Designing a minibinder against a MIP18 family-like domain

An aspartate sits on a helical face of our target, offering a charged hydrogen-bond partner right beside a patch of valines and isoleucine. The target is a MIP18 family-like domain-containing protein from the TACK group of archaea. All the structures and binding effects here are computed, and none is measured.

The target sequence is: MIERIWEKLREVKDPEVGRSIVELGLVDEVRYENGVVYVTFHPTTPFCPSTLSVQMGVDIYVRVSELEGVRNAIVRIKDHAYEKLVNELIDLNIRKISGP

Our starting binder, 84 residues long, is: SRIKFLLIAVFRGDSPTSRRLARRFERKMERIIREADRENDEALAEEVRAAARREVREVEEEARRLGEPEFGVEVPVNVYRFKN

The two are predicted to dock like this:
């Protein structure tokens, strides 16, 4: 499972750089427990525009959620100048695309 | 497959007028996105982006008319495909 999650994460690109977040070394932690994926990542700089950081977080959620055996995914950013706000916006926007 | 469009908006300006304009913009875009989602057609992506750009122009022009020239909005629109 963990290897399949990393394969999905390679599909996620930093929208500023246009390269995989895995290639850029932005993924800090990946865990899989009881059908739930946990991903922690950081932006290329602490001052990455909040819209782009939220976009990366939502993209991570969508890609890992495509895997069989994943019933949910929890995505967190660290080392962003507006870390708390960006995490709140990630959760908000995930709810928008996960609903009916 | 289920297609979902997501508009991520971050607003500049924090006056009461700017906040009202932001909420109005969000409600308009929410309606547009809901209609696009119902069509379940990925090909609508450019139409949704064009609508978002039009709504940005309109709300920013209204902000200027109301004396809020600092008001602005950034709005990436993403398309997601979900398997059933």
């Amino acid at each position: 499972m963990i290897e399949r999650i990393w394969e999905k994460l390679r599909e996620v690109k930093d929208p500023e750089v246009g390269r995989s977040i895995v290639e850029l070394g932005l993924v800090d932690e990946v865990r899989y427990e009881n059908g739930v994926v946990y991903v922690t990542f950081h932006p290329t700089t602490p001052f990455c525009p909040s819209t782009l950081s939220v976009q990366m977080g939502v993209d991570i959620y969508v890609r890992v959620s495509e895997l069989e055996g994943v019933r949910n995914a929890i995505v967190r950013i660290k080392d962003h100048a507006y870390e708390k706000l960006v995490n709140e916006l990630i959760d908000l926007n995930i709810r928008k695309i996960s609903g009916p | 497959s289920r297609i979902k469009f997501l508009l991520i908006a971050v607003f500049r300006g924090d006056s009461p007028t700017s906040r009202r304009l932001a909420r109005r913009f969000e409600r308009k875009m929410e309606r547009i996105i809901r209609e696009a989602d119902r069509e379940n057609d990925e090909a609508l992506a450019e139409e949704v982006r064009a609508a978002a750009r039009r709504e940005v122009r309109e709300v920013e022009e209204e902000a200027r008319r109301l004396g809020e020239p600092e008001f602005g909005v950034e709005v990436p629109v993403n398309v997601y495909r979900f398997k059933n």

The binder presents two strands. On the first, L6 lies against target V58, N93, K96 and I97, while I8 meets target T51, V54 and Q55. On the second, Y80 hydrogen-bonds to that aspartate, target D59. Each variant is made from, and compared with, the best design so far, which we call the parent sequence.

1. We begin with E74R and F82S, a pair predicted to be damaging. On the second strand, E74 only grazes target T51, while F82 rests on target I97. The variant cannot be placed reliably on the target. Trading a hydrophobic ring for a small polar group may be costly, though the charge reversal could also matter.

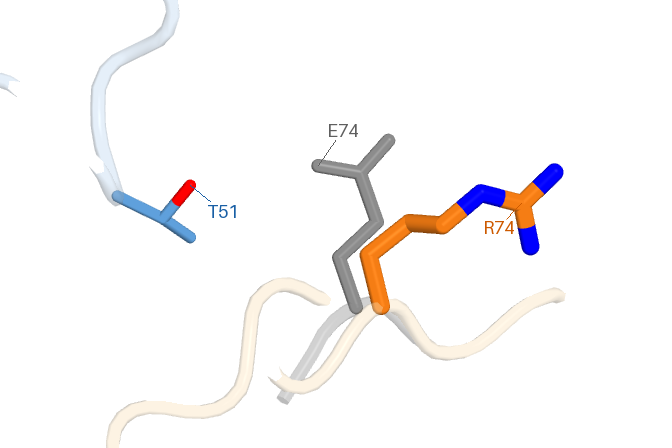
E74R is overlaid on the parent pose near target T51, with the old side chain gray, the new one orange and the target blue. In every panel, a dashed line is a polar contact in that particular model; a bond that most other predictions lack is treated as absent in the text.

2. With L6E and I8Y, predicted binding is weaker. Both first-strand residues normally cover partly nonpolar surface, L6 at target V58 and I97, and I8 at target V54. No dependable pose emerges, plausibly because glutamate resists burial and tyrosine needs more room than isoleucine.

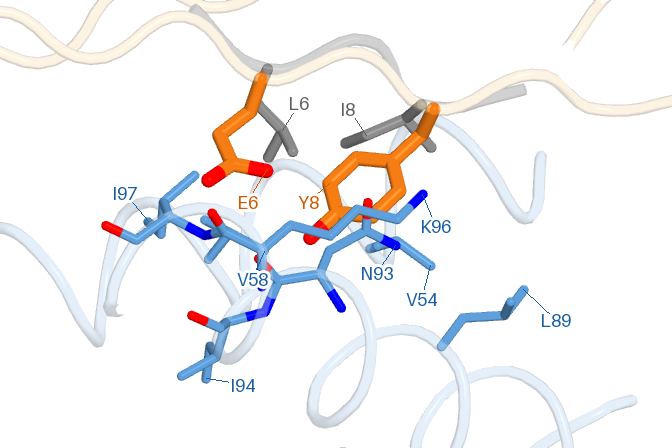
I8Y and L6E are overlaid on the parent pose near target V54, V58, N93 and I97.

3. The combination of L6A, E74Q and Y80N is computed to be unfavorable. In the parent, L6 and Y80 both touch target V58 and I97, while E74 is peripheral. The new contacts are uncertain, but shortening two central side chains probably uncovers that patch and puts target D59 out of reach.

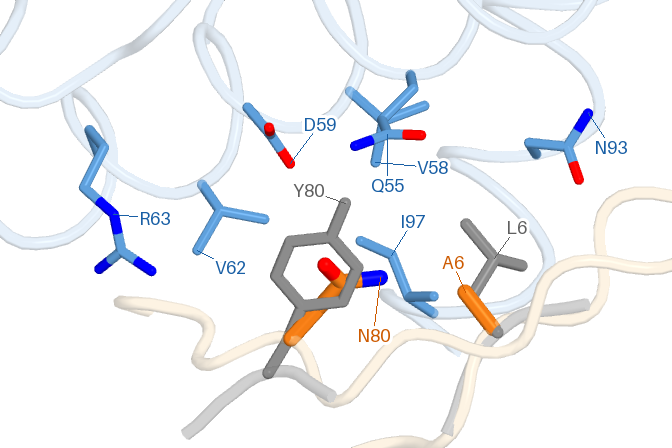
Y80N and L6A appear on the parent pose with target V58, D59, V62 and I97.

4. When we make L6N, L7N and Y80I, the modelled interaction gets weaker. Binder L7 only brushes target N93 and K96, but the other replacements put a polar group at a hydrophobic contact and remove the hydroxyl available to target D59. Either might explain why no clear binding arrangement appears.

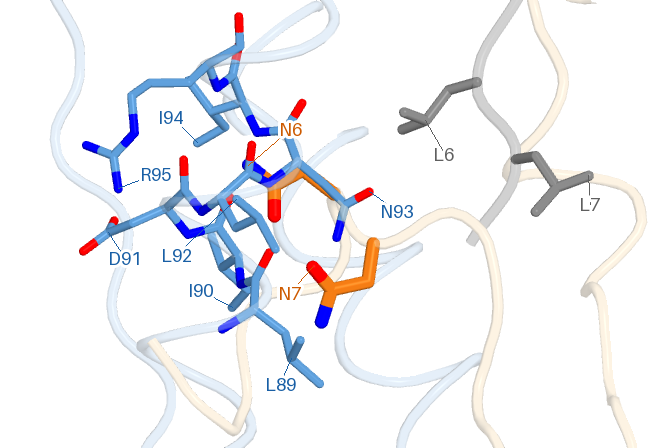
L6N and L7N are superimposed on the parent pose beside target L89, L92 and N93.

5. Together, K4E, V10H and Y80F are predicted to be damaging. In the parent, K4 hydrogen-bonds to the backbone of target P100, and V10 touches target T51. Phenylalanine keeps the ring of Y80 but cannot make its bond to target D59. With three replacements and an uncertain pose, we cannot assign blame.

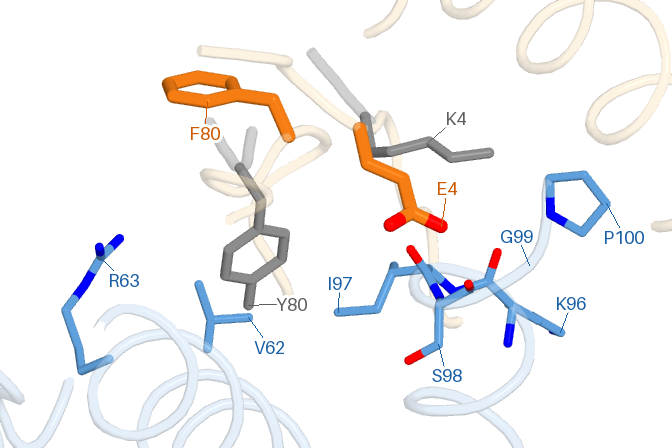
Y80F and K4E are laid onto the parent pose near target V62, I97 and P100.

6. For V10D, N78H and F82Y, predicted binding is weaker. The original residues lean on target T51, Q55 and I97, respectively, and the variant has no well-defined placement. Aspartate suits strands poorly, so V10D is one possible cause. The starting design remains the parent sequence.

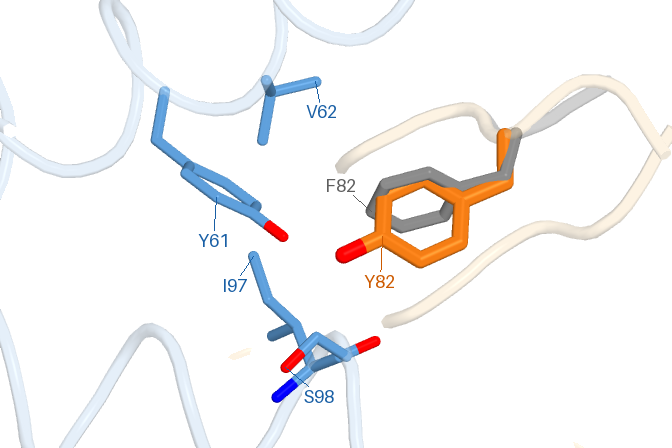
F82Y is shown with target Y61, V62, I97 and S98.

7. With K4R and R81T, the modelled interaction gets much stronger. Binder position 4 loses its bond to target P100, and neither new residue holds a steady target contact. The gains lie elsewhere on the second strand: P76 trades packing on target T51 for a backbone hydrogen bond to it, and N78 bonds to target Q55 and the T51 backbone. The strand may sit differently, but contacts at the replaced positions do not explain the improvement. This variant becomes the parent sequence.

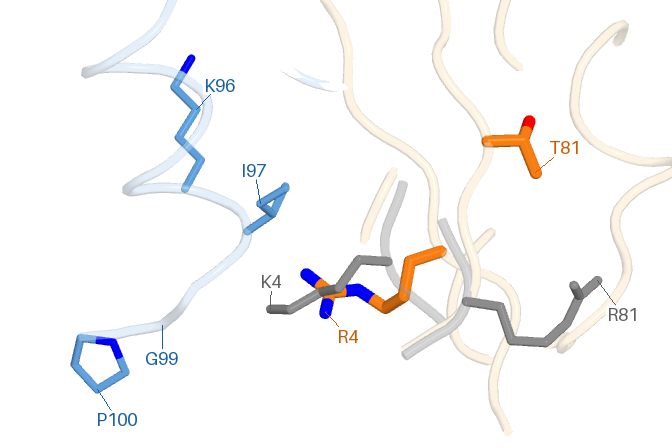
K4R and R81T are shown with target K96, I97, G99 and P100.

8. The pair L6N and A9F is computed to be strongly unfavorable. In the parent, L6 nestles against target N93, K96 and I97, while A9 hardly reaches target T51. The variant finds no convincing pose, perhaps through losing leucine's nonpolar surface, perhaps through the added bulk of phenylalanine.

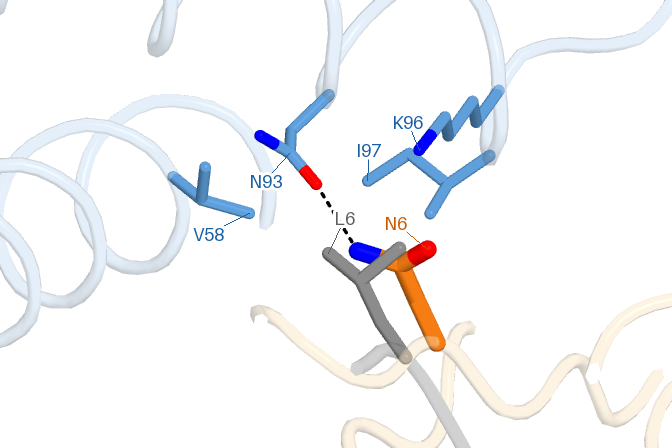
L6N is shown among target V58, N93, K96 and I97.

9. With R12K and F82L, predicted binding is much weaker. Binder position 12 has no steady target contact before or after, and leucine rests on target I97 as phenylalanine does. Elsewhere, binder I8 loses target T51 and binder Y80 loses target Q55, although binder R4 gains a bond to the target I97 backbone. These shifts do not readily explain so large a drop.

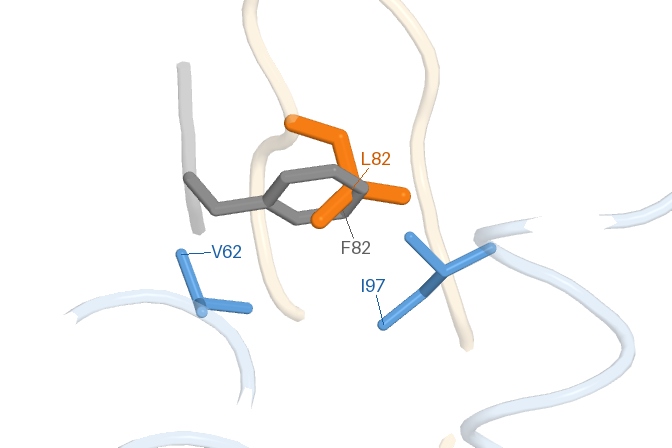
F82L is shown beside target V62 and I97.

10. Combining L6K, N78K and Y80H is predicted to be severely damaging. These replacements alter the leucine against target I97, the asparagine bonded to target T51 and Q55, and the tyrosine bonded to target D59. We get no trustworthy pose, and I suspect packing and hydrogen bonding both suffer.

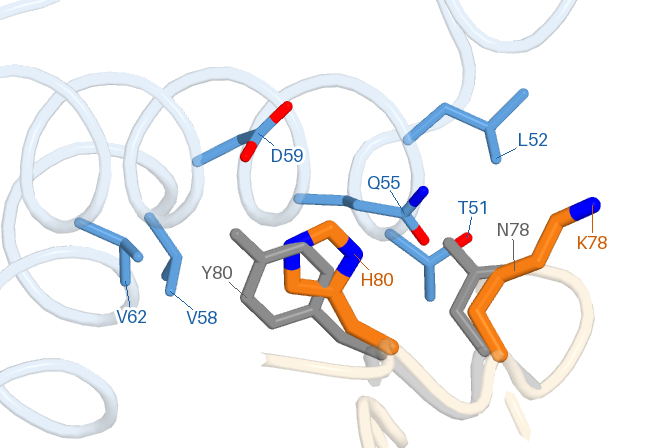
Y80H and N78K are overlaid on the parent pose near target T51, Q55 and D59.

11. After R12K and V75I, the modelled interaction gets far weaker. Neither strand position steadily touches the target in the parent, and the variant's placement is unresolved, so contacts offer no explanation. R12K also occurs in variant 9, which makes it suspect without isolating it.

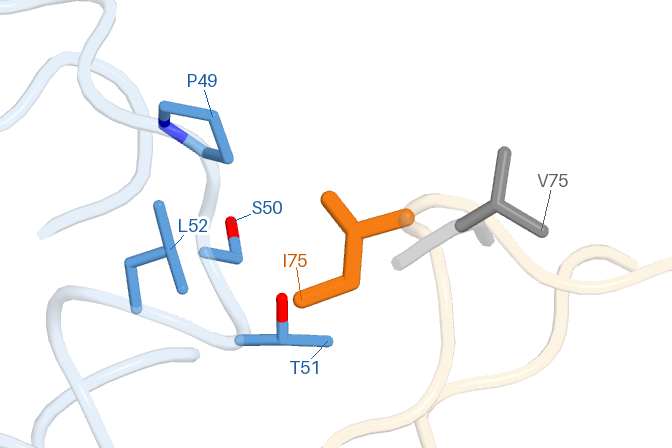
V75I appears on the parent pose with target P49, S50, T51 and L52.

12. The set L6W, E74Y and Y80N is computed to be highly unfavorable. Binder E74 merely skims target S50 and T51, whereas L6 and Y80 are central. Without a reliable pose, we can only infer that tryptophan crowds target N93 and I97, or that asparagine cannot span the surface from target Q55 to V62.

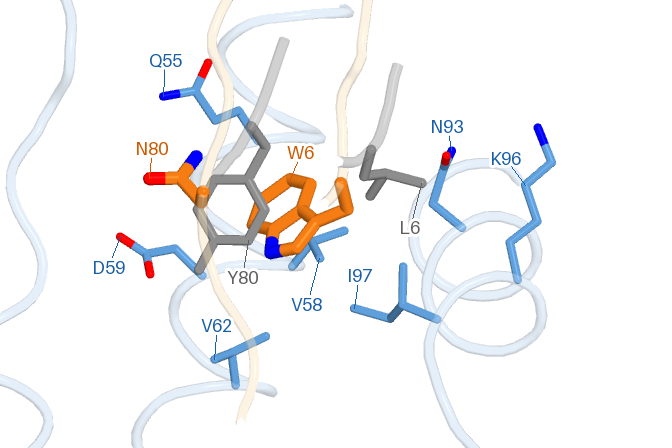
L6W and Y80N are shown with target Q55, D59, V62, N93 and I97.

13. For L6N, E74A and F82A, predicted binding is far weaker. Binder E74 makes little contact, but L6 and F82 both cover target I97 in the parent. Removing both hydrophobic groups may expose that isoleucine, and the variant settles into no clear position.

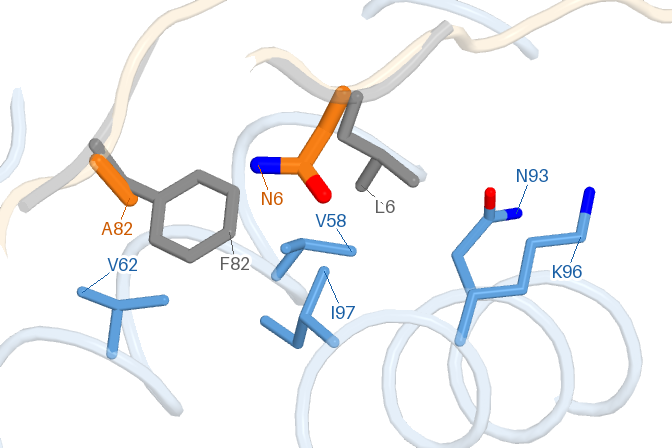
L6N and F82A are laid onto the parent pose near target V58, V62 and I97.

14. Making R4E, L7I and Y80W is predicted to be very damaging. In the parent, R4 and L7 have little contact with the target, while Y80 lies along the helix bearing target D59. Tryptophan is larger and places its hydrogen-bond donor differently, and glutamate might be repelled by target C-terminal P100's carboxylate. The pose is too uncertain to tell.

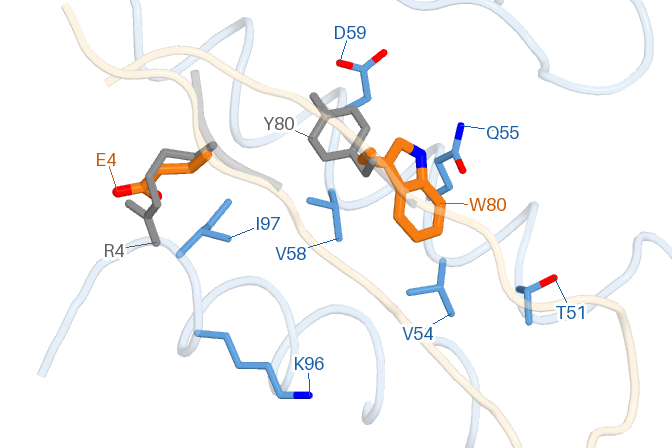
Y80W and R4E are superimposed on the parent pose with target Q55, V58, D59 and K96.

15. The combination of E39A, P76L and F82L is predicted to be highly advantageous. Binder L76 lies against target T51 and Q55, replacing proline's backbone bond to T51 and its contact with target L52. Binder position 82 moves from target I97 to V62, while helix position 39 has no steady target contact either way. On the first strand, R4 gains bonds to the backbone of target I97 and G99, and the L7 backbone bonds to target K96. Binder N78 gives up its bonds to target T51 and Q55 and now bonds to D59. Leucine suits a strand better than proline and may help the sheet settle, but no replacement is isolated, and F82L also occurs in the much weaker variant 9. All three enter the parent sequence.

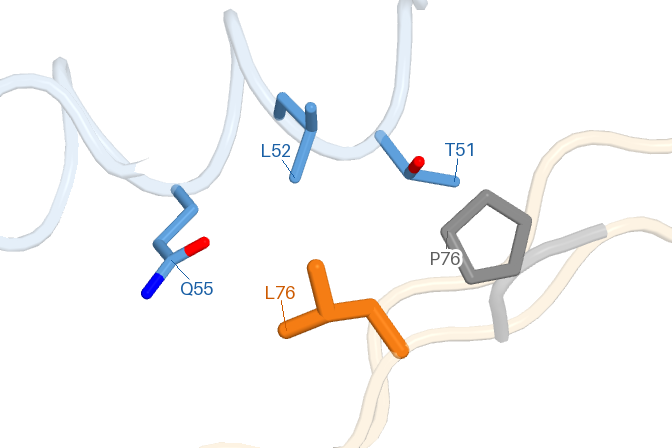
P76L is shown near target T51, L52 and Q55, with the old binder laid onto the new pose.

16. With N78Y, Y80K and T81D, the modelled interaction gets much weaker. Binder Y78 keeps the bond to target D59 and adds packing on target V58 and I97. Binder K80 forms a salt bridge with D59, but leaves V58 and approaches the positive charge of target R63. Binder position 81 loses its faint contact with R63, and the L7 backbone bond disappears. Repulsion and the lost ring at position 80 may outweigh the attractive new contacts.

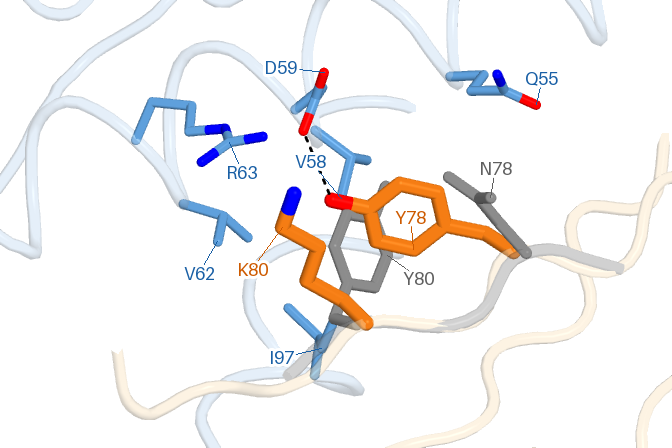
Y80K and N78Y are shown with target Q55, V58, D59, R63 and I97.

17. The pair R4K and L7A is predicted to be tolerated, with essentially no change. Lysine still touches target I97 but lacks arginine's bonds to the target backbone, and position 7 loses its backbone bond to target K96. A new salt bridge from binder E26 to K96, and packing of binder E74 on target T51, may compensate. We keep the parent sequence.

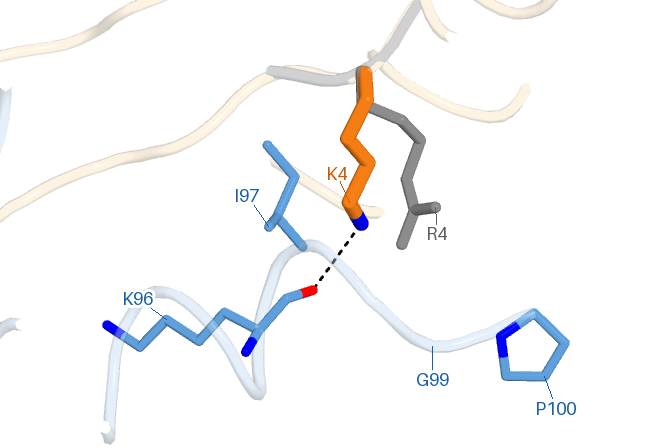
R4K is shown beside target K96, I97, G99 and P100.

The best design overall is variant 15, which carries K4R, E39A, P76L, R81T and F82L, and its predicted binding is far stronger than the starting design's.

Its sequence is: SRIRFLLIAVFRGDSPTSRRLARRFERKMERIIREADRANDEALAEEVRAAARREVREVEEEARRLGEPEFGVEVLVNVYTLKN

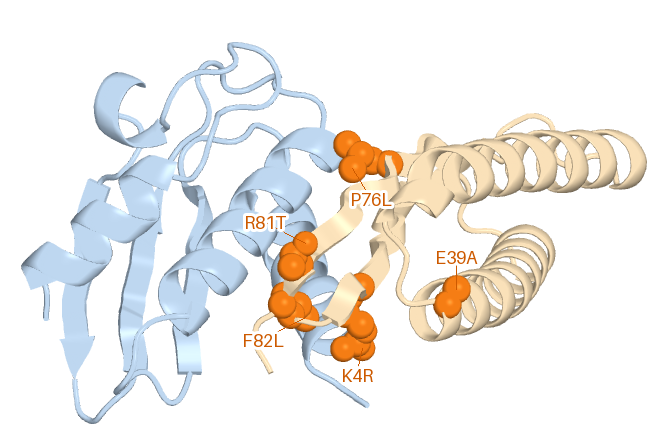
The final complex has the target in pale blue and the binder in pale orange, with side chains that differ from the start as orange spheres.

So what does this target want? The predictions favor two strands that lay medium-sized hydrophobic side chains along its helices. Binder L6 covers target V58 and I97, binder I8, V10 and L76 gather around target T51, and binder L82 meets target V62. At target D59, they favor neutral hydrogen-bond donors, binder N78 and Y80, with the tyrosine ring also covering nearby valines. Binder R4 and the L7 backbone engage the target's C-terminal end, although lysine and alanine together are tolerated there.

Because every variant combines replacements, the warnings are tentative. The predictions disfavor polar, charged, tiny or very bulky residues at binder position 6, losing the tyrosine at position 80, and bringing positive charge close to target R63, even when it comes with a salt bridge to D59.